Client: The site on my target, a peptidylprolyl isomerase from Cyclophyllidea tapeworms, includes a lone tryptophan on a helix.

Target: MLLTLAVGLVCVAGLNAEKLKEVEVEILGVPCRKFVQKGDYVHVFYVGRLYESKKQFDSNVGGEPIRITVGGGQVIAGWEEGLVGTCEGERRRLRIPSSMGYGARGYGDLIPPDSDLEFDIEVVRIDKRKEEF

Starting nanobody: QVQLVESGGGLVQAGGSLRLSCTASGYTLSISDVAWYRQAPGKERELVAAISTSGTTRYADSVKGRFTISRDNTKNTVSLQMDSLKPEDTAVYYCNALKLERGGPVKTEFWGQGTQVTVSS

Folding the sequences together gives this model.
Amino acid sequence: MLLTLAVGLVCVAGLNAEKLKEVEVEILGVPCRKFVQKGDYVHVFYVGRLYESKKQFDSNVGGEPIRITVGGGQVIAGWEEGLVGTCEGERRRLRIPSSMGYGARGYGDLIPPDSDLEFDIEVVRIDKRKEEF
Amino acid sequence: QVQLVESGGGLVQAGGSLRLSCTASGYTLSISDVAWYRQAPGKERELVAAISTSGTTRYADSVKGRFTISRDNTKNTVSLQMDSLKPEDTAVYYCNALKLERGGPVKTEFWGQGTQVTVSS
């Protein structure tokens, strides 16, 4: 990505003031302030599709986000793995093998046996476990 | 407190029949997809049969035509009729109840403690 430097330009005339002795790193963007860790409560929008056919089987987009505890057994294993390390506000696409989804059983008429899954997710809020309410 | 209790296991000769039952307390099975799994010594737990809330059934290839899963929502019970039993059907059989919230990634899942089925040759 090309960075156009109206943005604090890392090459400014003032950089001649002192000789540098080592590499100095300054982060000019907003860092990821929160990431998902096991035990956190996360608020998530998602669209779920069968991986092979791309047929959508569920979504909460347009409604309220779901709230889940990461690592609490409330979601399929592929979500547990795919959520850890996600930044607040980040969107991800998760491609989940059937063994980490619903396996050989599938689910009712909705998810066939041995279906790999694809989810687009957005973590809109993270409530850290340390901030007990 | 949710509890799934399996019953109907035991010792039977090859070619015989058993009927397993799974009854729930503290939980309504009619809202769940219910499955039977089995685990033989030294093997991984495997799906045997499943029945959806709408009554759609599924079977492992190894048991098709011999086993029948059914539900009785008035008794809060799911049953597995096992006919033409073979020694390879010997395992601990587990009941599993699974409900997906909005059909998505969120689940409520319970397991029973299992019942032994032994098929002698």

Consultant: That is the target's W79, which the nanobody's CDR3 reaches; a target loop bearing R105 and Y107 also meets CDR1, CDR2 and the framework. Numbering is sequential along each chain, and all replacements are in the nanobody. Every structure and outcome here is predicted by computation, not measured.

Client: What does T56L+R58S+P105E do?

Consultant: In CDR2, T56 grazes the target's D109, while R58 contacts its G108 and P113. CDR3's P105 rests against target Y46, W79 and F119. The modelled interface deteriorates sharply, with no reliable pose. Burying a charge among aromatic rings is a plausible cause, though the replacements cannot be separated.

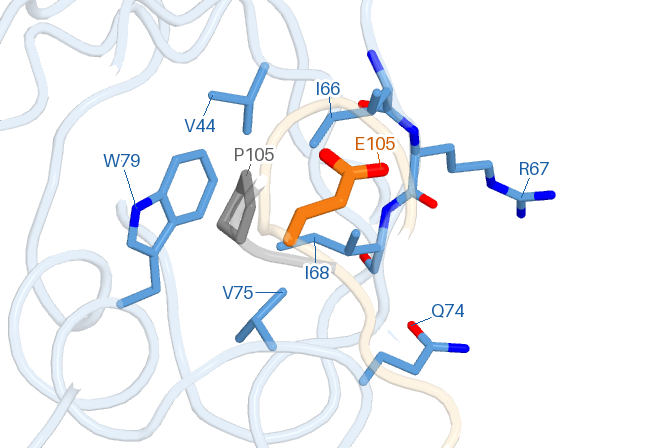
P105E overlaid on the earlier pose near target I66, V75 and W79, with the old side chain gray, the new orange and the target blue. Each close-up shows one of several predicted models, with close polar atoms joined by dashes; a bond that most other predictions lack is treated as absent in the text.

Client: And V34A+N96S+V106F?

Consultant: CDR1's V34 brushes target R105, to which CDR3's N96 hydrogen-bonds. V106, also in CDR3, skims target I66, I68, Q74 and V75. The modelled interface improves, making this the working design. A34 and S96 keep their predecessors' contacts, while F106 packs against target I66 and makes a backbone hydrogen bond to target Y102. The ring may fill hydrophobic space, but this variant alone cannot assign credit.

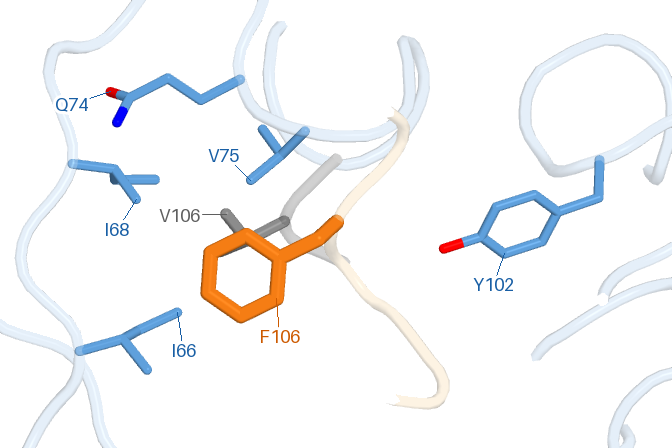
V106F beside target I66, I68 and Y102.

Client: How about D33R?

Consultant: D33, in CDR1, hydrogen-bonds to the backbone of target G108. Here the modelled interface deteriorates badly, and no dependable pose emerges. A long, positive side chain probably sits poorly so near the target's R105.

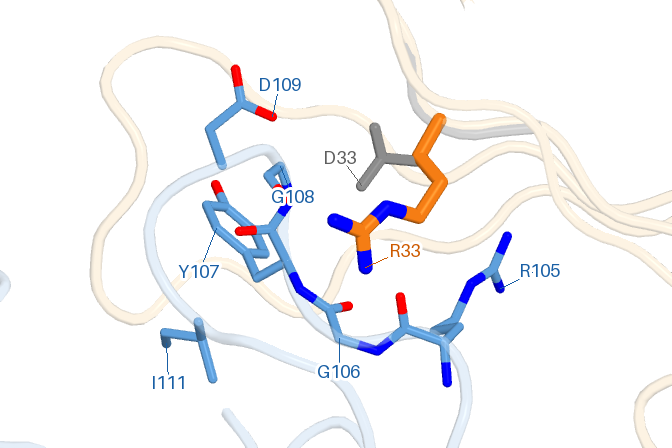
D33R overlaid on the earlier pose near target R105 and G108.

Client: What about D33E+S54R+L98I?

Consultant: D33 has that same bond, CDR2's S54 has no consistent partner, and CDR3's L98 lies against target R105 and Y107. The result is a large deterioration of the modelled interface. I98 keeps that packing and adds target Y102, R54 grazes target D109, and E33 loses the hydrogen bond. Glutamate may be too long, though the other replacements could contribute.

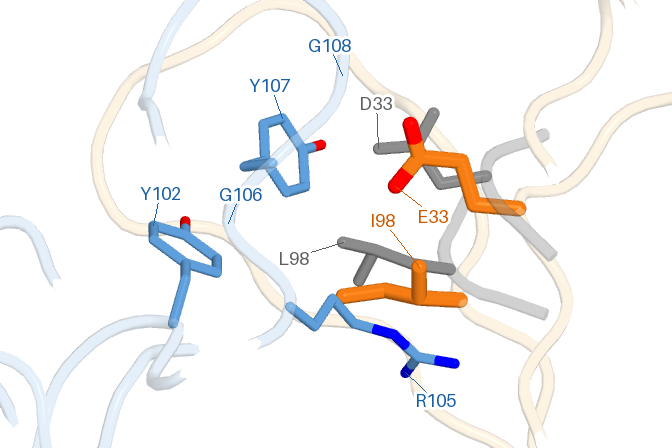
L98I and D33E near target R105, Y107 and G108.

Client: And G104A+P105H+F106N, all in CDR3?

Consultant: G104's backbone bonds to target Y46, P105 nestles among the target's Y46, I66, V75, W79 and F119, and F106 leans on its I66. The modelled interface deteriorates severely, leaving no trustworthy pose. Polar replacements may suit this hydrophobic patch poorly, but none is isolated.

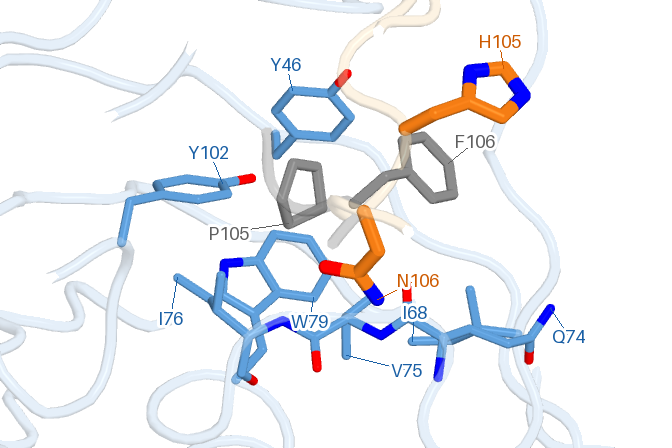
P105H and F106N overlaid on the earlier pose near target Y46, V75 and W79.

Client: What does F106V do alone?

Consultant: It removes the ring lying against target I66. The modelled interface deteriorates greatly. Valine only skims that surface, and the backbone bond to target Y102 disappears. With A34 and S96 still present, this shows that the working design depends on the phenylalanine, probably for its reach.

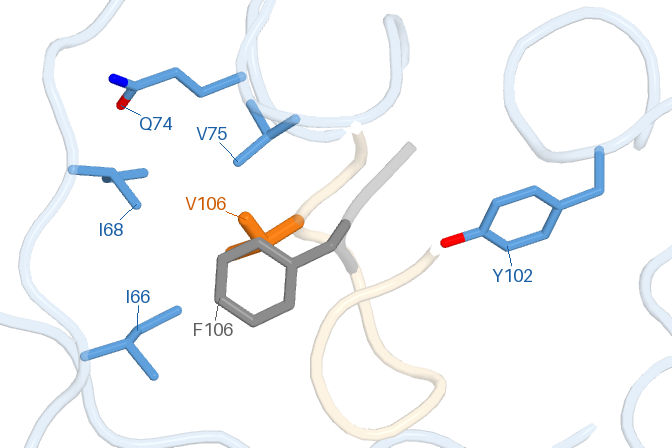
F106V beside target I66, I68 and V75.

Client: And F106R?

Consultant: The same contacts with target I66 and Y102 are at stake. A steep deterioration of the modelled interface follows, without a credible pose. Arginine has length, but its charge probably makes a poor neighbor for isoleucines.

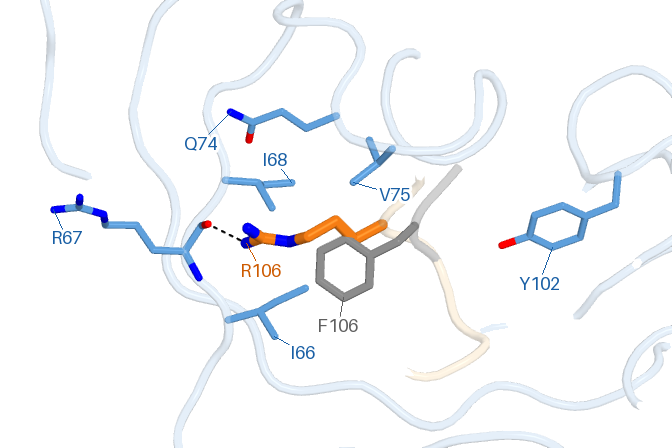
F106R near target I66, R67 and I68.

Client: What happens with P105R?

Consultant: The proline packs against target W79 and its neighbors, and pairs backbone to backbone with target I76. The modelled interface deteriorates drastically, and no pose is convincing. A compact, rigid, nonpolar residue likely both fits the pocket and positions the backbone.

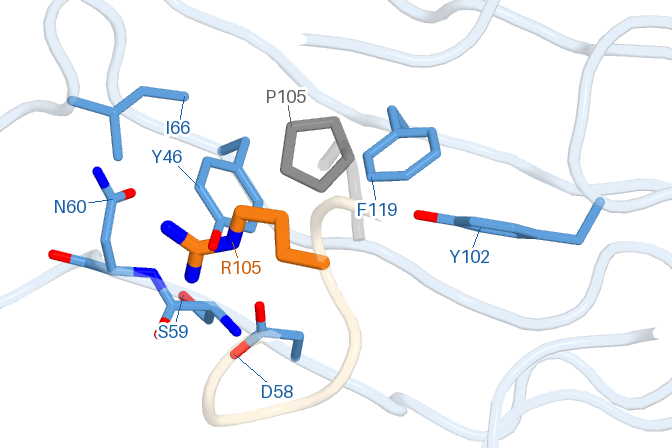
P105R overlaid on the earlier pose near target Y46, D58 and F119.

Client: And R102Y?

Consultant: CDR3's R102 hydrogen-bonds to target Y46 and, through its backbone, to target Y107. The modelled interface deteriorates, though less dramatically. The tyrosine loses both bonds and only brushes target D58, an acid that probably suits arginine better.

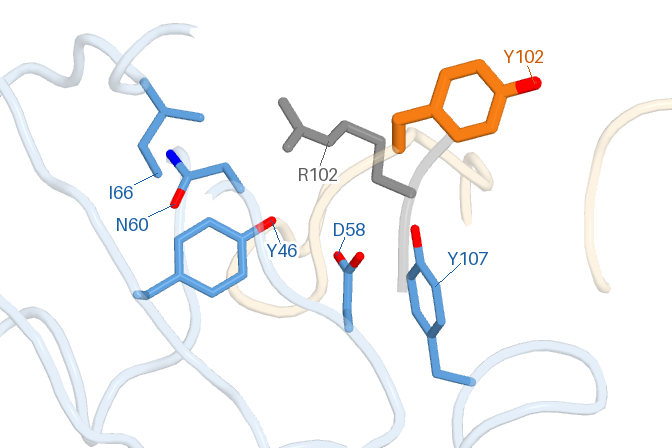
R102Y near target Y46, D58 and Y107.

Client: How does R58H fare?

Consultant: The nanobody's R58 now bonds to the backbone of target A104 and R105, and packs against target R105 and P113. With histidine the modelled interface improves, so it joins the working design. H58 retains only the P113 packing, but elsewhere S52 and S54 hydrogen-bond to target D109, and R102 forms a salt bridge with target D58. A shorter, mostly neutral residue may let CDR2 settle closer.

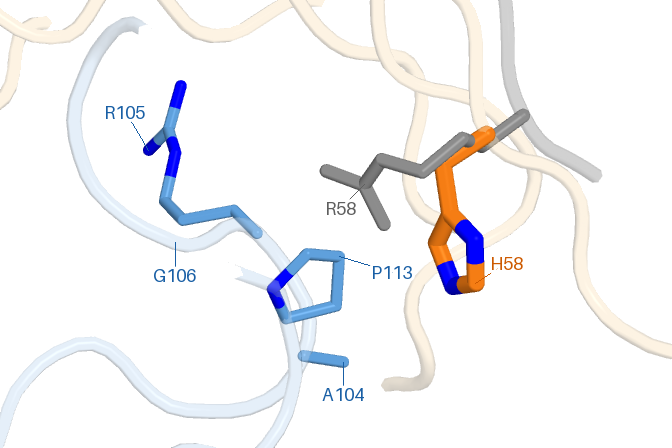
R58H beside target A104, R105 and P113.

Client: What about H58F+L100W+F106R?

Consultant: H58 touches target P113, CDR3's L100 lies on target Y107 and G108, and F106 on target I66. The modelled interface deteriorates heavily, with no reliable pose. F106R was already damaging alone, so little can be concluded about the other two.

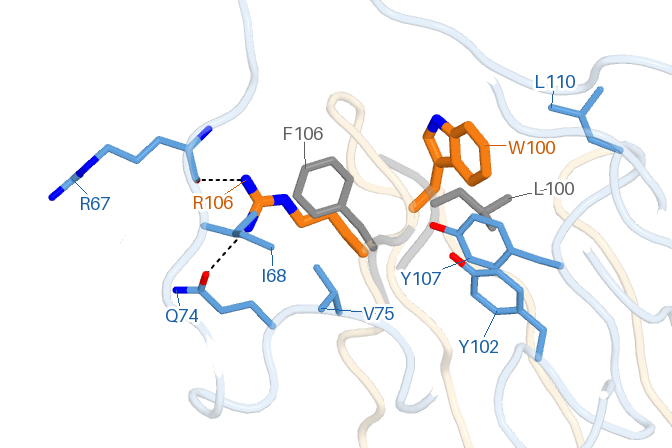
F106R and L100W near target I68, Y102 and Y107.

Client: And F106H?

Consultant: Again the old ring packs against target I66, with its backbone bonded to target Y102. The modelled interface holds about steady, and phenylalanine stays. Histidine keeps the bond but not the packing, while the nanobody's T56 and G104 gain bonds to target D109 and D58, respectively. Another flat ring seems an acceptable substitute.

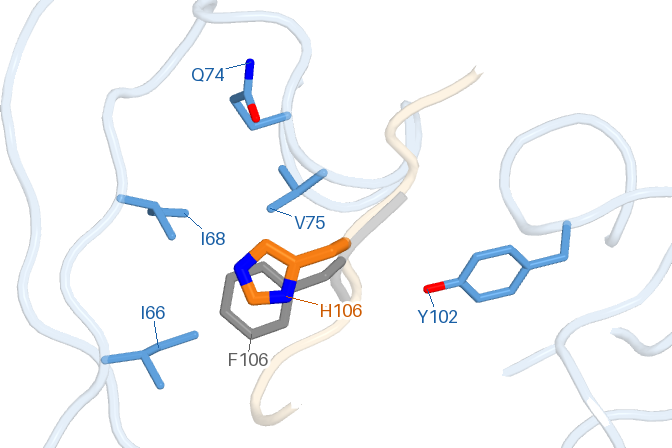
F106H beside target I66, Q74 and Y102.

Client: What about F106N?

Consultant: It replaces that same ring on target I66. This time the modelled interface deteriorates strongly. Asparagine makes only glancing contacts, and CDR2's bonds to target D109 vanish. Since histidine is polar too, size and ring shape probably matter more than polarity.

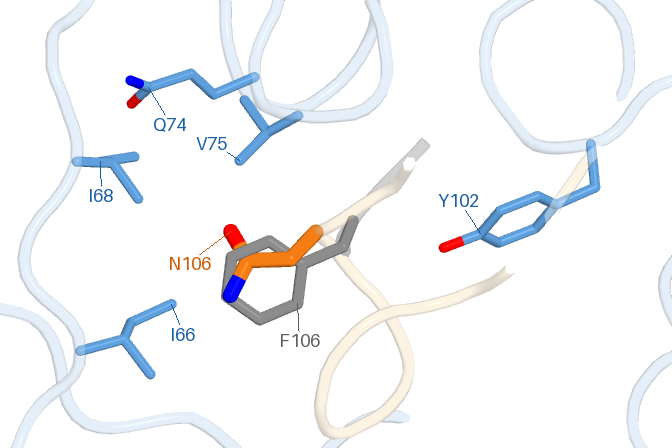
F106N beside target I66, I68 and Y102.

Client: And G104M?

Consultant: The glycine only skirts the target's Y46, F57, D58, Y102, I111 and F119. The modelled interface improves, and methionine enters the working design. It packs against target F57, D58, Y102, Y107, L110 and I111, with a backbone bond to target Y46. Its flexible, nonpolar chain appears to fill an empty pocket, outweighing the loss of R102's salt bridge.

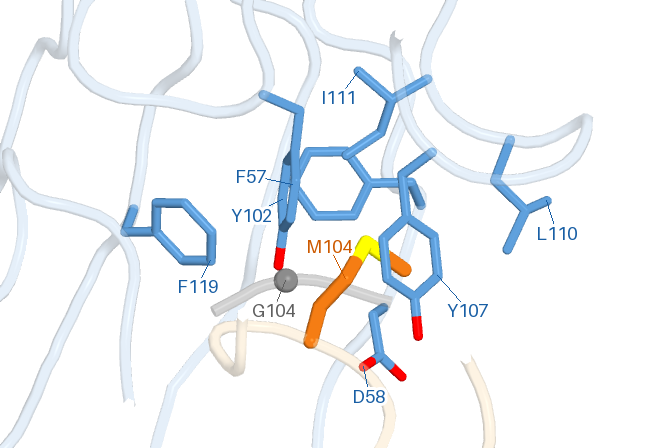
G104M among target F57, Y102, L110 and I111.

Client: What does G103Y do?

Consultant: This CDR3 glycine makes a backbone hydrogen bond to target Y107. The modelled interface is essentially unchanged, so glycine remains. Tyrosine trades that bond for packing against target Y46, N60 and I66, and gains and losses may simply cancel.

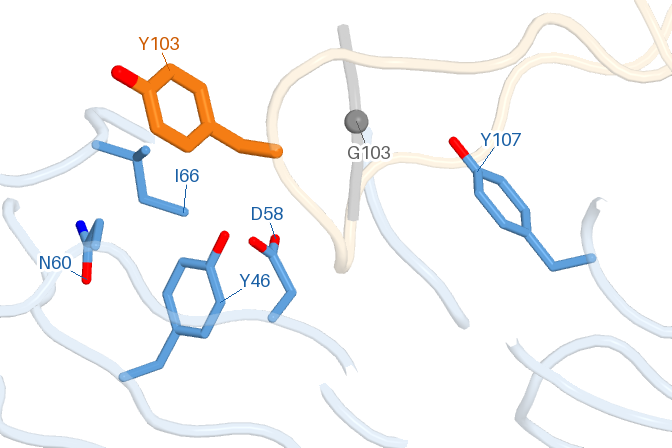
G103Y near target Y46, N60 and I66.

Client: Which design is best overall?

Consultant: The one carrying V34A+R58H+N96S+G104M+V106F. Its modelled interface is greatly improved over the start and is confidently predicted.

Final nanobody: QVQLVESGGGLVQAGGSLRLSCTASGYTLSISDAAWYRQAPGKERELVAAISTSGTTHYADSVKGRFTISRDNTKNTVSLQMDSLKPEDTAVYYCSALKLERGMPFKTEFWGQGTQVTVSS

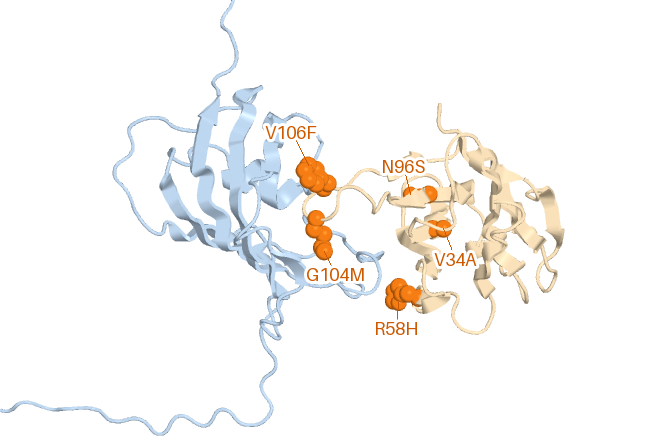
The final complex, target pale blue and nanobody pale orange, with side chains that differ from the start as orange spheres.

Client: So what does this target want?

Consultant: The predictions favor a CDR3 that fills the hydrophobic site: methionine at 104 reaching target F57, L110 and I111, proline at 105 against target W79, and an aromatic ring at 106 on target I66. Along the target's loop, they favor aspartate at nanobody position 33 bonding to G108, histidine at 58 against P113, and serines at 52 and 54 meeting D109. The nanobody's L98 and L100 cover target Y107, although neither is varied alone. The predictions argue against arginine at nanobody positions 33, 105 or 106, valine or asparagine at 106, and tyrosine in place of its R102.